The target is the zinc-dependent sulfurtransferase SufU from Alphaproteobacteria.

Target sequence: MDAAALYQKQILALAREARASKRLDEPMHTASARNPTCGDRVTVDLNTDDDGRISAMGAKVEGCALCEAATGLMLTTMAGQRLSDTARFQDEITDWLEGKSDDTAIDGQDSFIPVKSFSARHGCVTLPFRALGKAAPKE

Starting nanobody, numbered sequentially along its chain: QVQLVESGGGLVQPGRSLRLSCAASGYSNSFLSLAWYRQAPGKQRELVASIFWDGGTNYADSVKGRFTISRDNGKNTVYLQMNSLKPEDTAVYYCNVDDGEYWGQGTQVTVSS

This is the structural model for those sequences.
């Protein structure tokens, strides 16, 4: 299997995670973000435990399959992390996509290497993390 | 709730051409992968060609150089241009999205003199 085929298989697996996800009933936190260029929207629901760690997540994606795959990355990697620690991912992934940093912030982020050269698609990848950042409580 | 509608099949003589099309719709405005499969009587369904969101393509060895997959930008429509058709290409042709479990009715291609 060549490298291009491997990335496509990885992106499809992540999209399936998002498609299988359901919204949470009465979530402790919820927020949405919209991509102003294309109108895609991600809604994120989450619960936190007493230490402020993410104990459950759900999502709804109204958008392209790359946005679904990025939501799948979020859904499979954020459990157990402190919600307050997740706000940085939006900017770190953006910098990585734009080539301003070579450092990945999230296990599995390398699945999106092929997207780096498609700048119009960068917003698809960052959108779920923008929604996650909005869901974090202030102060 | 993916819907897949194949068309363009028919009866043709060996050496002739056909163009298949498939309209895909469902939970996404843009699928990552669009593909054509075929199934001959008594055989398992096999991959014929696939096209990815970045334009990358893959072909079965038996059709390389004769078949071309393409997609309509901005829509989830996939095409299969089939040139130099052989009796061995006779099958029901199905489209598929994202290597998924949804299948349409397919379109019959029959290559016979």

All structures and outcomes described here are computed predictions, not laboratory measurements.

Do three mutations in the starting nanobody, Y to R at position 27, S to L at position 33 and W to F at position 53, leave the target bound more firmly?

Yes, it is predicted to be held more firmly, and this design becomes the running best. Binder L33 packs against target L12, which the serine only grazed, and binder F52 gains target I11. Binder F53 keeps target P114, V115 and F118 but gives up L66. Binder R27 trades a hydrogen bond and packing with target R19 for an approach between like charges, while binder D98 loses its polar links to target R16 and R19. The added hydrophobic contact may outweigh these losses, but no single mutation can take the credit.

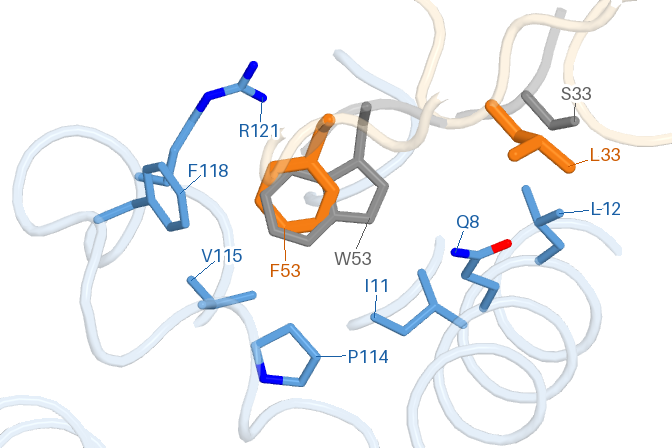
W to F at position 53 and S to L at position 33, with old side chains gray, new ones orange and target residues, including L12, V115 and F118, blue. These views use one predicted model apiece and draw its polar contacts as dashes; the text follows the consensus of the predictions, so the two can differ.

How does predicted affinity change with F to Y at binder position 31?

It holds about steady, so the running best keeps F31. Neither ring makes a lasting contact with the target, which probably leaves the new hydroxyl little to do. Binder D98 regains its salt bridge to target R19 without evident benefit.

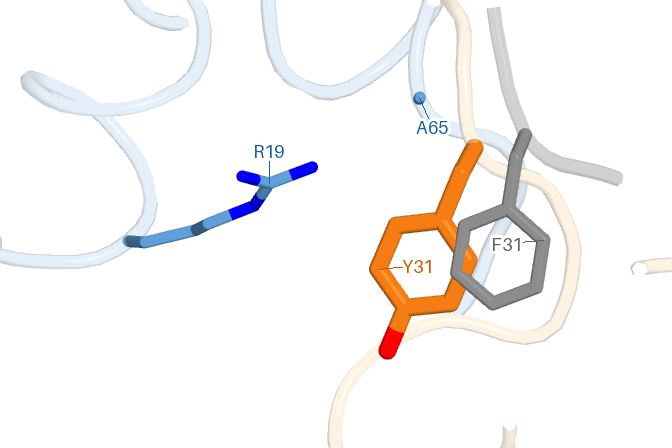
F to Y at position 31, with target R19 and A65.

Is the binder improved by F to W at position 52?

It appears not; predicted binding hardly changes, and F52 stays. The larger ring keeps target Q8 and I11 and also reaches L12. Elsewhere, binder D98 pairs with target R19, while binder F53 loses target P114, so gains and losses may cancel.

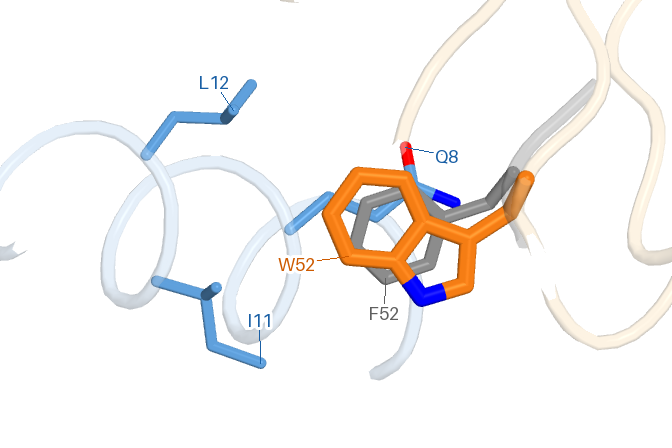
F to W at position 52, with target Q8, I11 and L12.

If the binder takes G to I at position 56, does binding suffer?

No, predicted binding improves, and I56 joins the running best. Glycine has no side chain to offer and makes no stable contact, whereas isoleucine rests on A4 in a target helix. Covering that small nonpolar residue plausibly extends the hydrophobic interface of CDR2.

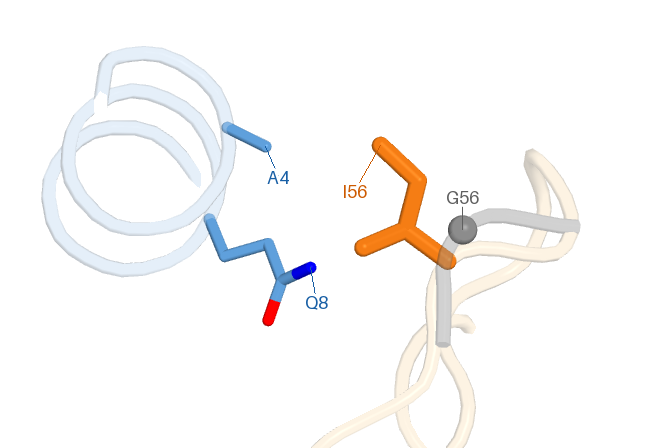
G to I at position 56, with target A4 and Q8.

Does L to I at binder position 32 hold the target more firmly than the running best does?

No, the modelled hold is weaker, and L32 is kept. Both side chains lie against target A65 and L66. Isoleucine even adds target I11, and binder N29 picks up target C64, so the contacts do not explain the decline. Branching closer to the backbone may fit this site less comfortably.

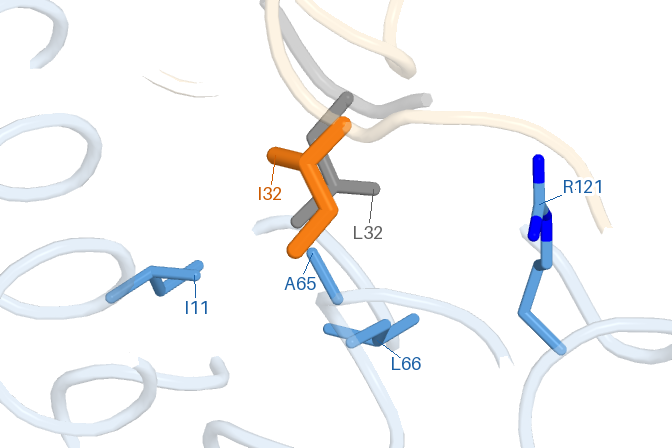
L to I at position 32, with target I11, A65, L66 and R121.

With I56 now in the binder, what does F to Y at position 31 do to predicted affinity?

It again stays about level, and the running best is unchanged. As in the earlier trial, neither phenylalanine nor tyrosine engages the target consistently, suggesting that this position contributes little directly.

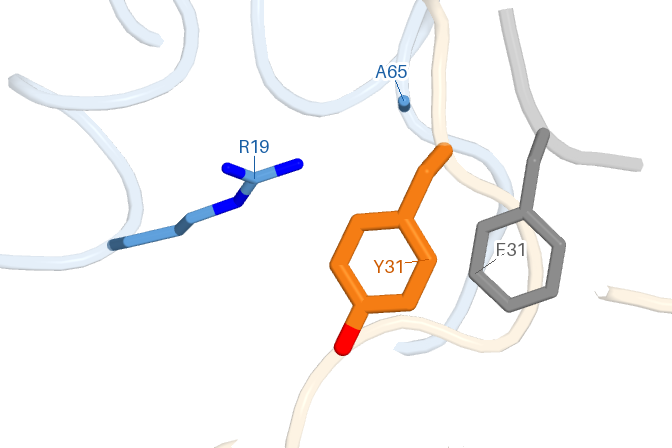
F to Y at position 31, shown with target R19 and A65.

Does F to L at position 53 make this a better binder?

It appears not; predicted binding worsens sharply, and F53 stays. In the running best, the ring sits against target V115, but with leucine the binder cannot be placed reliably on the target. Leucine is hydrophobic too, so the site probably needs the size or flat face of an aromatic ring.

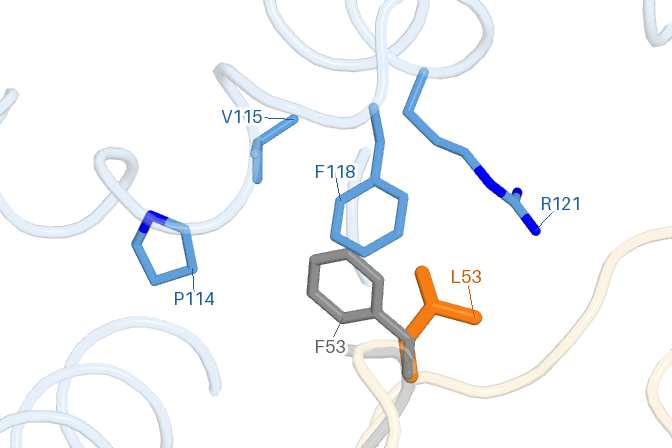
F to L at position 53, with target P114, V115, F118 and R121.

Does binding suffer with L to F at binder position 33?

Yes, it is predicted to suffer, so L33 remains. Both residues pack against target L12, and the ring finds no new partner. The contacts alone give no reason for the loss, though a rigid ring may fit this space less well than leucine.

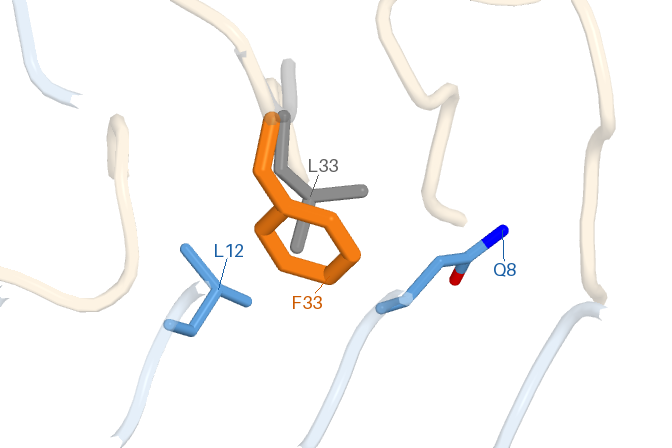
L to F at position 33, with target Q8 and L12.

Is the target bound more firmly after S to M at binder position 30?

Yes, computed binding is firmer, and M30 enters the running best. Serine only brushes target C64, A65 and R121. Methionine packs against target C64, L66 and R121, and its backbone forms a hydrogen bond with the backbone of target A65. The long, flexible side chain seems to turn a loose approach into a close fit.

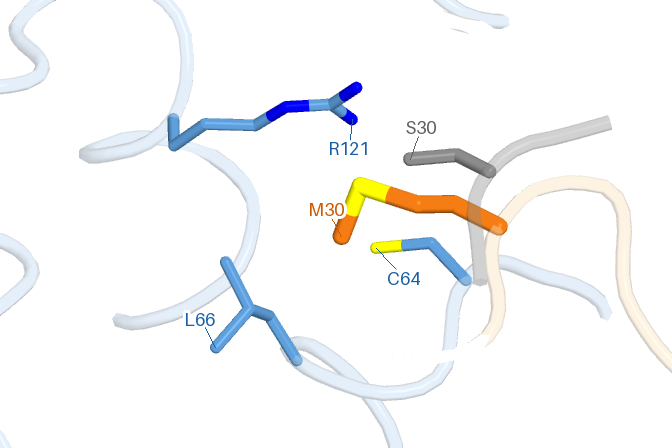
S to M at position 30, with target C64, L66 and R121.

What change in predicted affinity follows from D to Y at binder position 98?

It falls steeply, and D98 is retained. The aspartate, in CDR3, lies against target L12. Tyrosine leaves that contact to pack on target R19 and hydrogen bond to target E68, while binder E101 gains a salt bridge to target R19. These new contacts apparently cannot replace a small acidic residue beside an arginine-bearing helix.

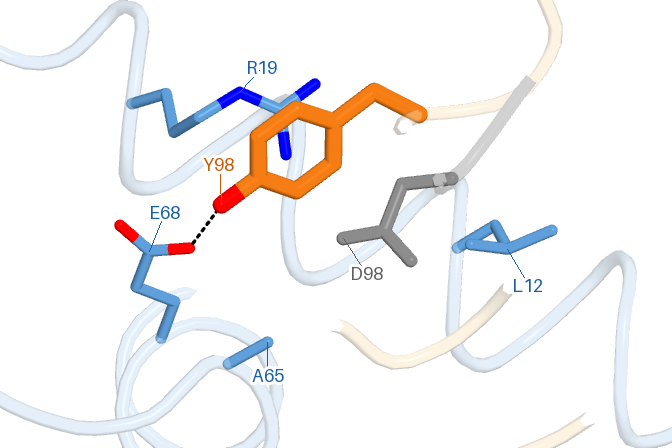
D to Y at position 98, with target L12, R19, A65 and E68.

Is the binder improved by M to V at position 30?

It appears not; predicted binding worsens, and M30 stays. Valine preserves the backbone hydrogen bond to target A65 but loses the packing on target C64, L66 and R121. Binder F53 also slips off target L66. A short, branched side chain seems to surrender methionine's reach and offer nothing in return.

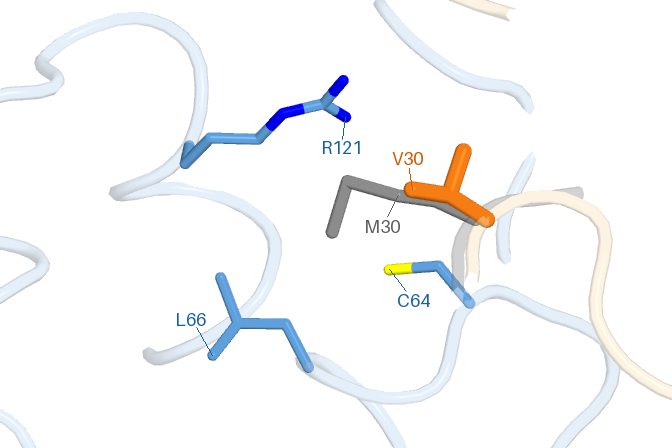
M to V at position 30, with target C64, L66 and R121.

If the mutation is D to I at binder position 98, does binding suffer?

Yes, predicted binding suffers greatly, and the running best keeps D98. Aspartate contacts target L12, whereas the isoleucine variant yields no trustworthy arrangement of the complex. Together with the tyrosine trial, this suggests that the charge or compact shape of aspartate matters, even beside a nonpolar target residue.

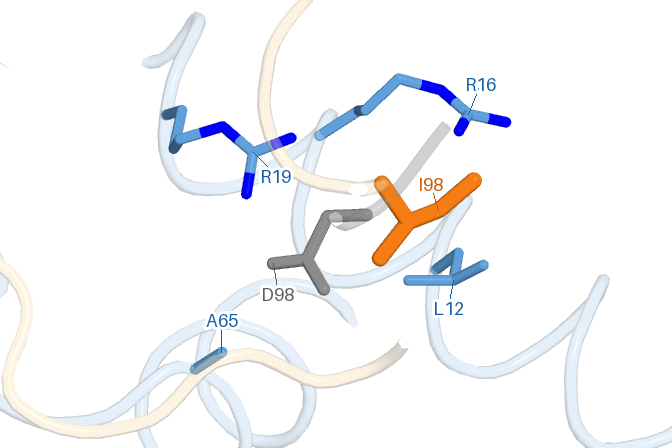
D to I at position 98, laid onto the earlier design's pose, with target L12, R16, R19 and A65.

Does F to L at binder position 52 give a firmer hold on the target than the running best has?

No, the predicted hold is far weaker, so F52 stays. Its ring covers target Q8 and I11, and with leucine the binder's placement becomes uncertain. Since tryptophan is tolerated here, a broad aromatic surface is probably what this stretch of helix needs.

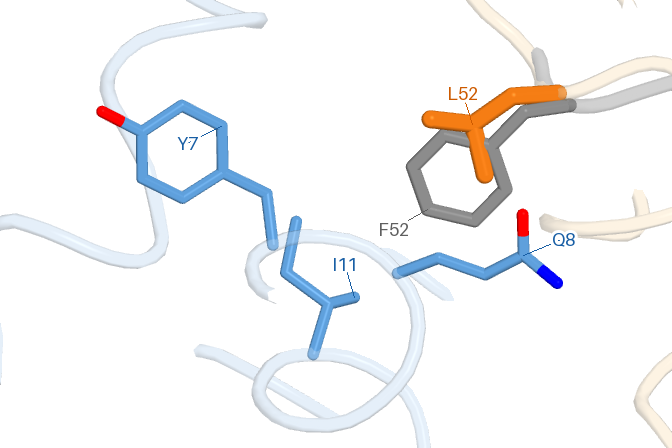
F to L at position 52, with target Y7, Q8 and I11.

How does predicted affinity respond when the binder combines R to L at position 27, M to E at position 30 and L to I at position 33?

It drops a long way, and none of these mutations is kept. No dependable pose emerges, so only the old contacts can be read. Binder R27 packs on target R19 despite their like charges and by now forms a salt bridge with target E68, which leucine cannot make. Glutamate puts a charge where binder M30 meets target C64, L66 and R121, and isoleucine reshapes the side chain facing target L12. Any of the three could be responsible.

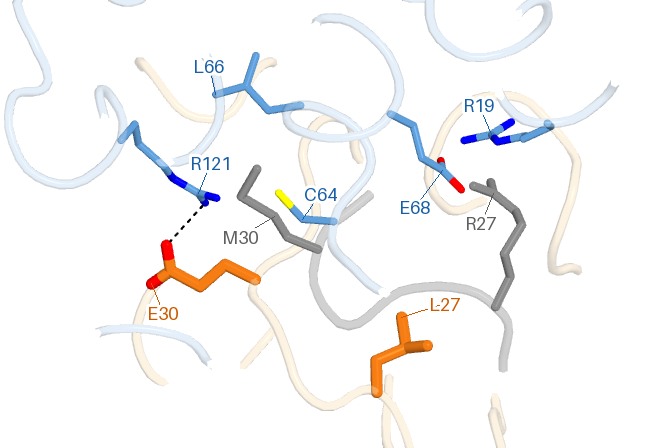
M to E at position 30 and R to L at position 27, with target R19, C64, L66, E68 and R121.

Is the binder improved by R to Y at position 27, M to S at position 30 and F to W at position 53 together?

It appears not; modelled binding is much worse, and the running best stands. Binder Y27 hydrogen bonds to target R19 and E68, but the salt bridge to E68 is gone. Binder S30 only skims the target, losing methionine's packing and the backbone bond to target A65. Binder W53 keeps target L66, V115 and F118 but not P114, and binder D98 gains a salt bridge to target R19. The losses in CDR1 are a plausible cause, though this trial does not separate them from the ring change.

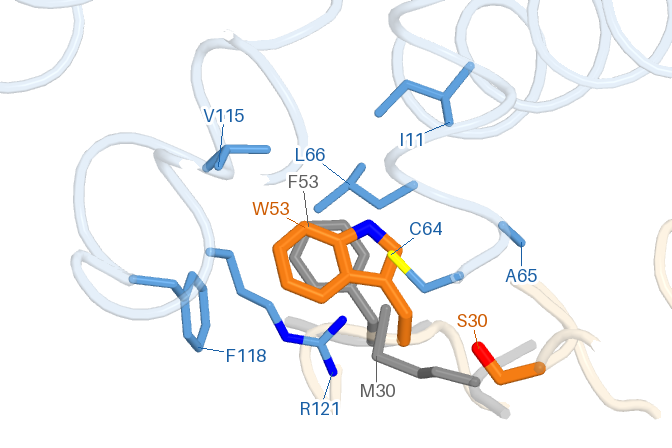
F to W at position 53 and M to S at position 30, with target residues including C64, A65, L66, V115 and F118.

Does binding suffer if the binder takes S to D at position 28, I to Y at position 56 and D to L at position 98?

Yes, it is expected to suffer badly, and all three are set aside. In the running best, S28 lightly touches target G63, C64 and A65, I56 just reaches target A4 and Q8, and D98 rests on target L12. The variant's pose is too uncertain to assign contacts. Losing D98 is the natural suspect, given the single mutations there, but the other two may contribute.

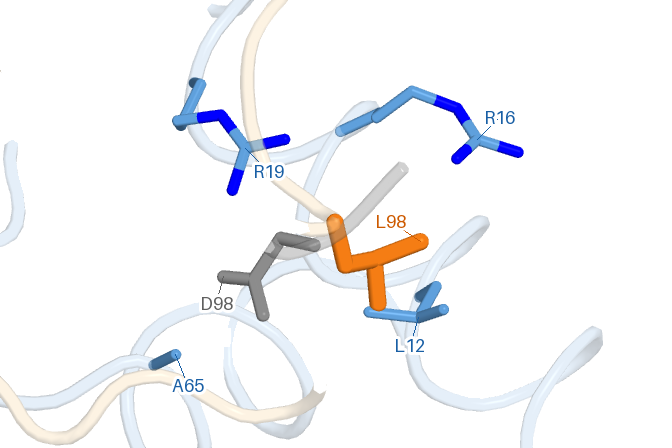
D to L at position 98, laid onto the earlier design's pose, with target L12, R16, R19 and A65.

Do M to G at position 30, F to Y at position 31 and F to W at position 53 let the binder hold the target more firmly than the running best does?

Yes, predicted binding is firmer, and all three are carried forward. Binder G30 gives up methionine's packing and backbone bond and, like Y31, only grazes target R19 and A65. However, neighboring binder N29 now hydrogen bonds to the backbone of target V61 and G63 and packs against G63. Binder W53 keeps target L66, V115 and F118 and exchanges P114 for R121. Glycine's backbone freedom may let N29 settle in a way that serine, valine and methionine do not, although this trial isolates none of the mutations.

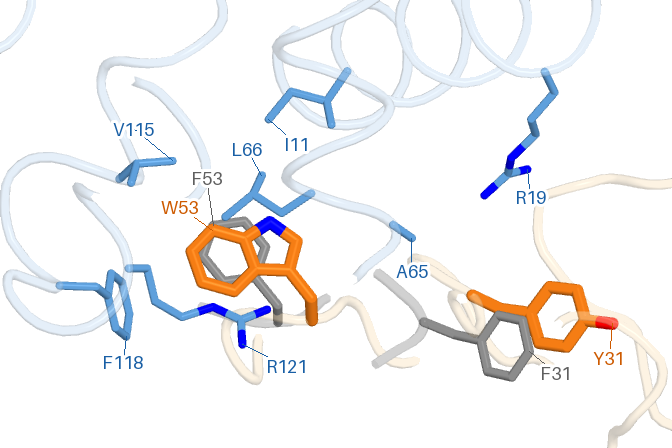
F to W at position 53 and F to Y at position 31, with target residues including R19, A65, L66, F118 and R121.

This design is the best overall, with far better predicted binding than the starting nanobody and a confidently modelled interface.

Its sequence: QVQLVESGGGLVQPGRSLRLSCAASGRSNGYLLLAWYRQAPGKQRELVASIFWDGITNYADSVKGRFTISRDNGKNTVYLQMNSLKPEDTAVYYCNVDDGEYWGQGTQVTVSS

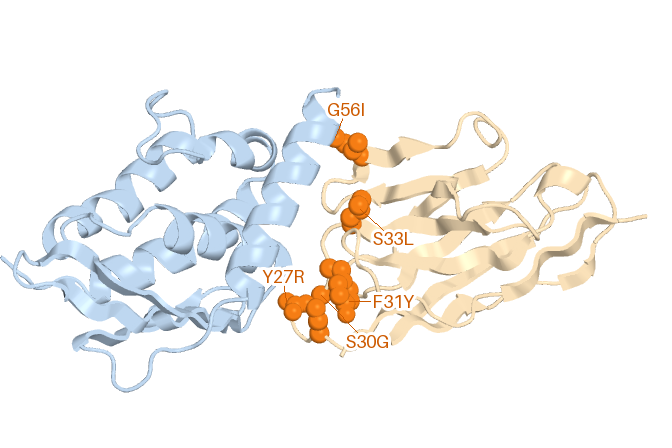
The whole final complex, with the target pale blue, the binder pale orange and side chains that differ from the start as orange spheres.

Against this target, the predictions favor a binder that covers the helical surface with well-fitted hydrophobic side chains. Binder L32 lies on target I11, L12, A65 and L66, binder L33 on target L12, and binder I56 on target A4. Positions 52 and 53 call for aromatic rings, either F or W, the first against target Q8 and I11 and the second against target L66, V115 and F118.

Around that core, they favor specific polar residues. Binder D98 touches target L12 and pairs with target R19, while binder R27 pairs with target E68, though its contribution is never tested alone. Binder N29 hydrogen bonds to target V61, G63, A65 and E68. Position 30 does well either as methionine, which packs directly, or as glycine in the company of Y31 and W53, whereas F and Y at position 31 seem interchangeable.

The predictions disfavor leucine in place of the ring at 52 or 53, bulky or hydrophobic replacements for D98, isoleucine at 32, phenylalanine at 33, and valine or serine at 30. Extra contacts alone do not reliably raise predicted affinity, so the shape and charge of each side chain should be matched to its site.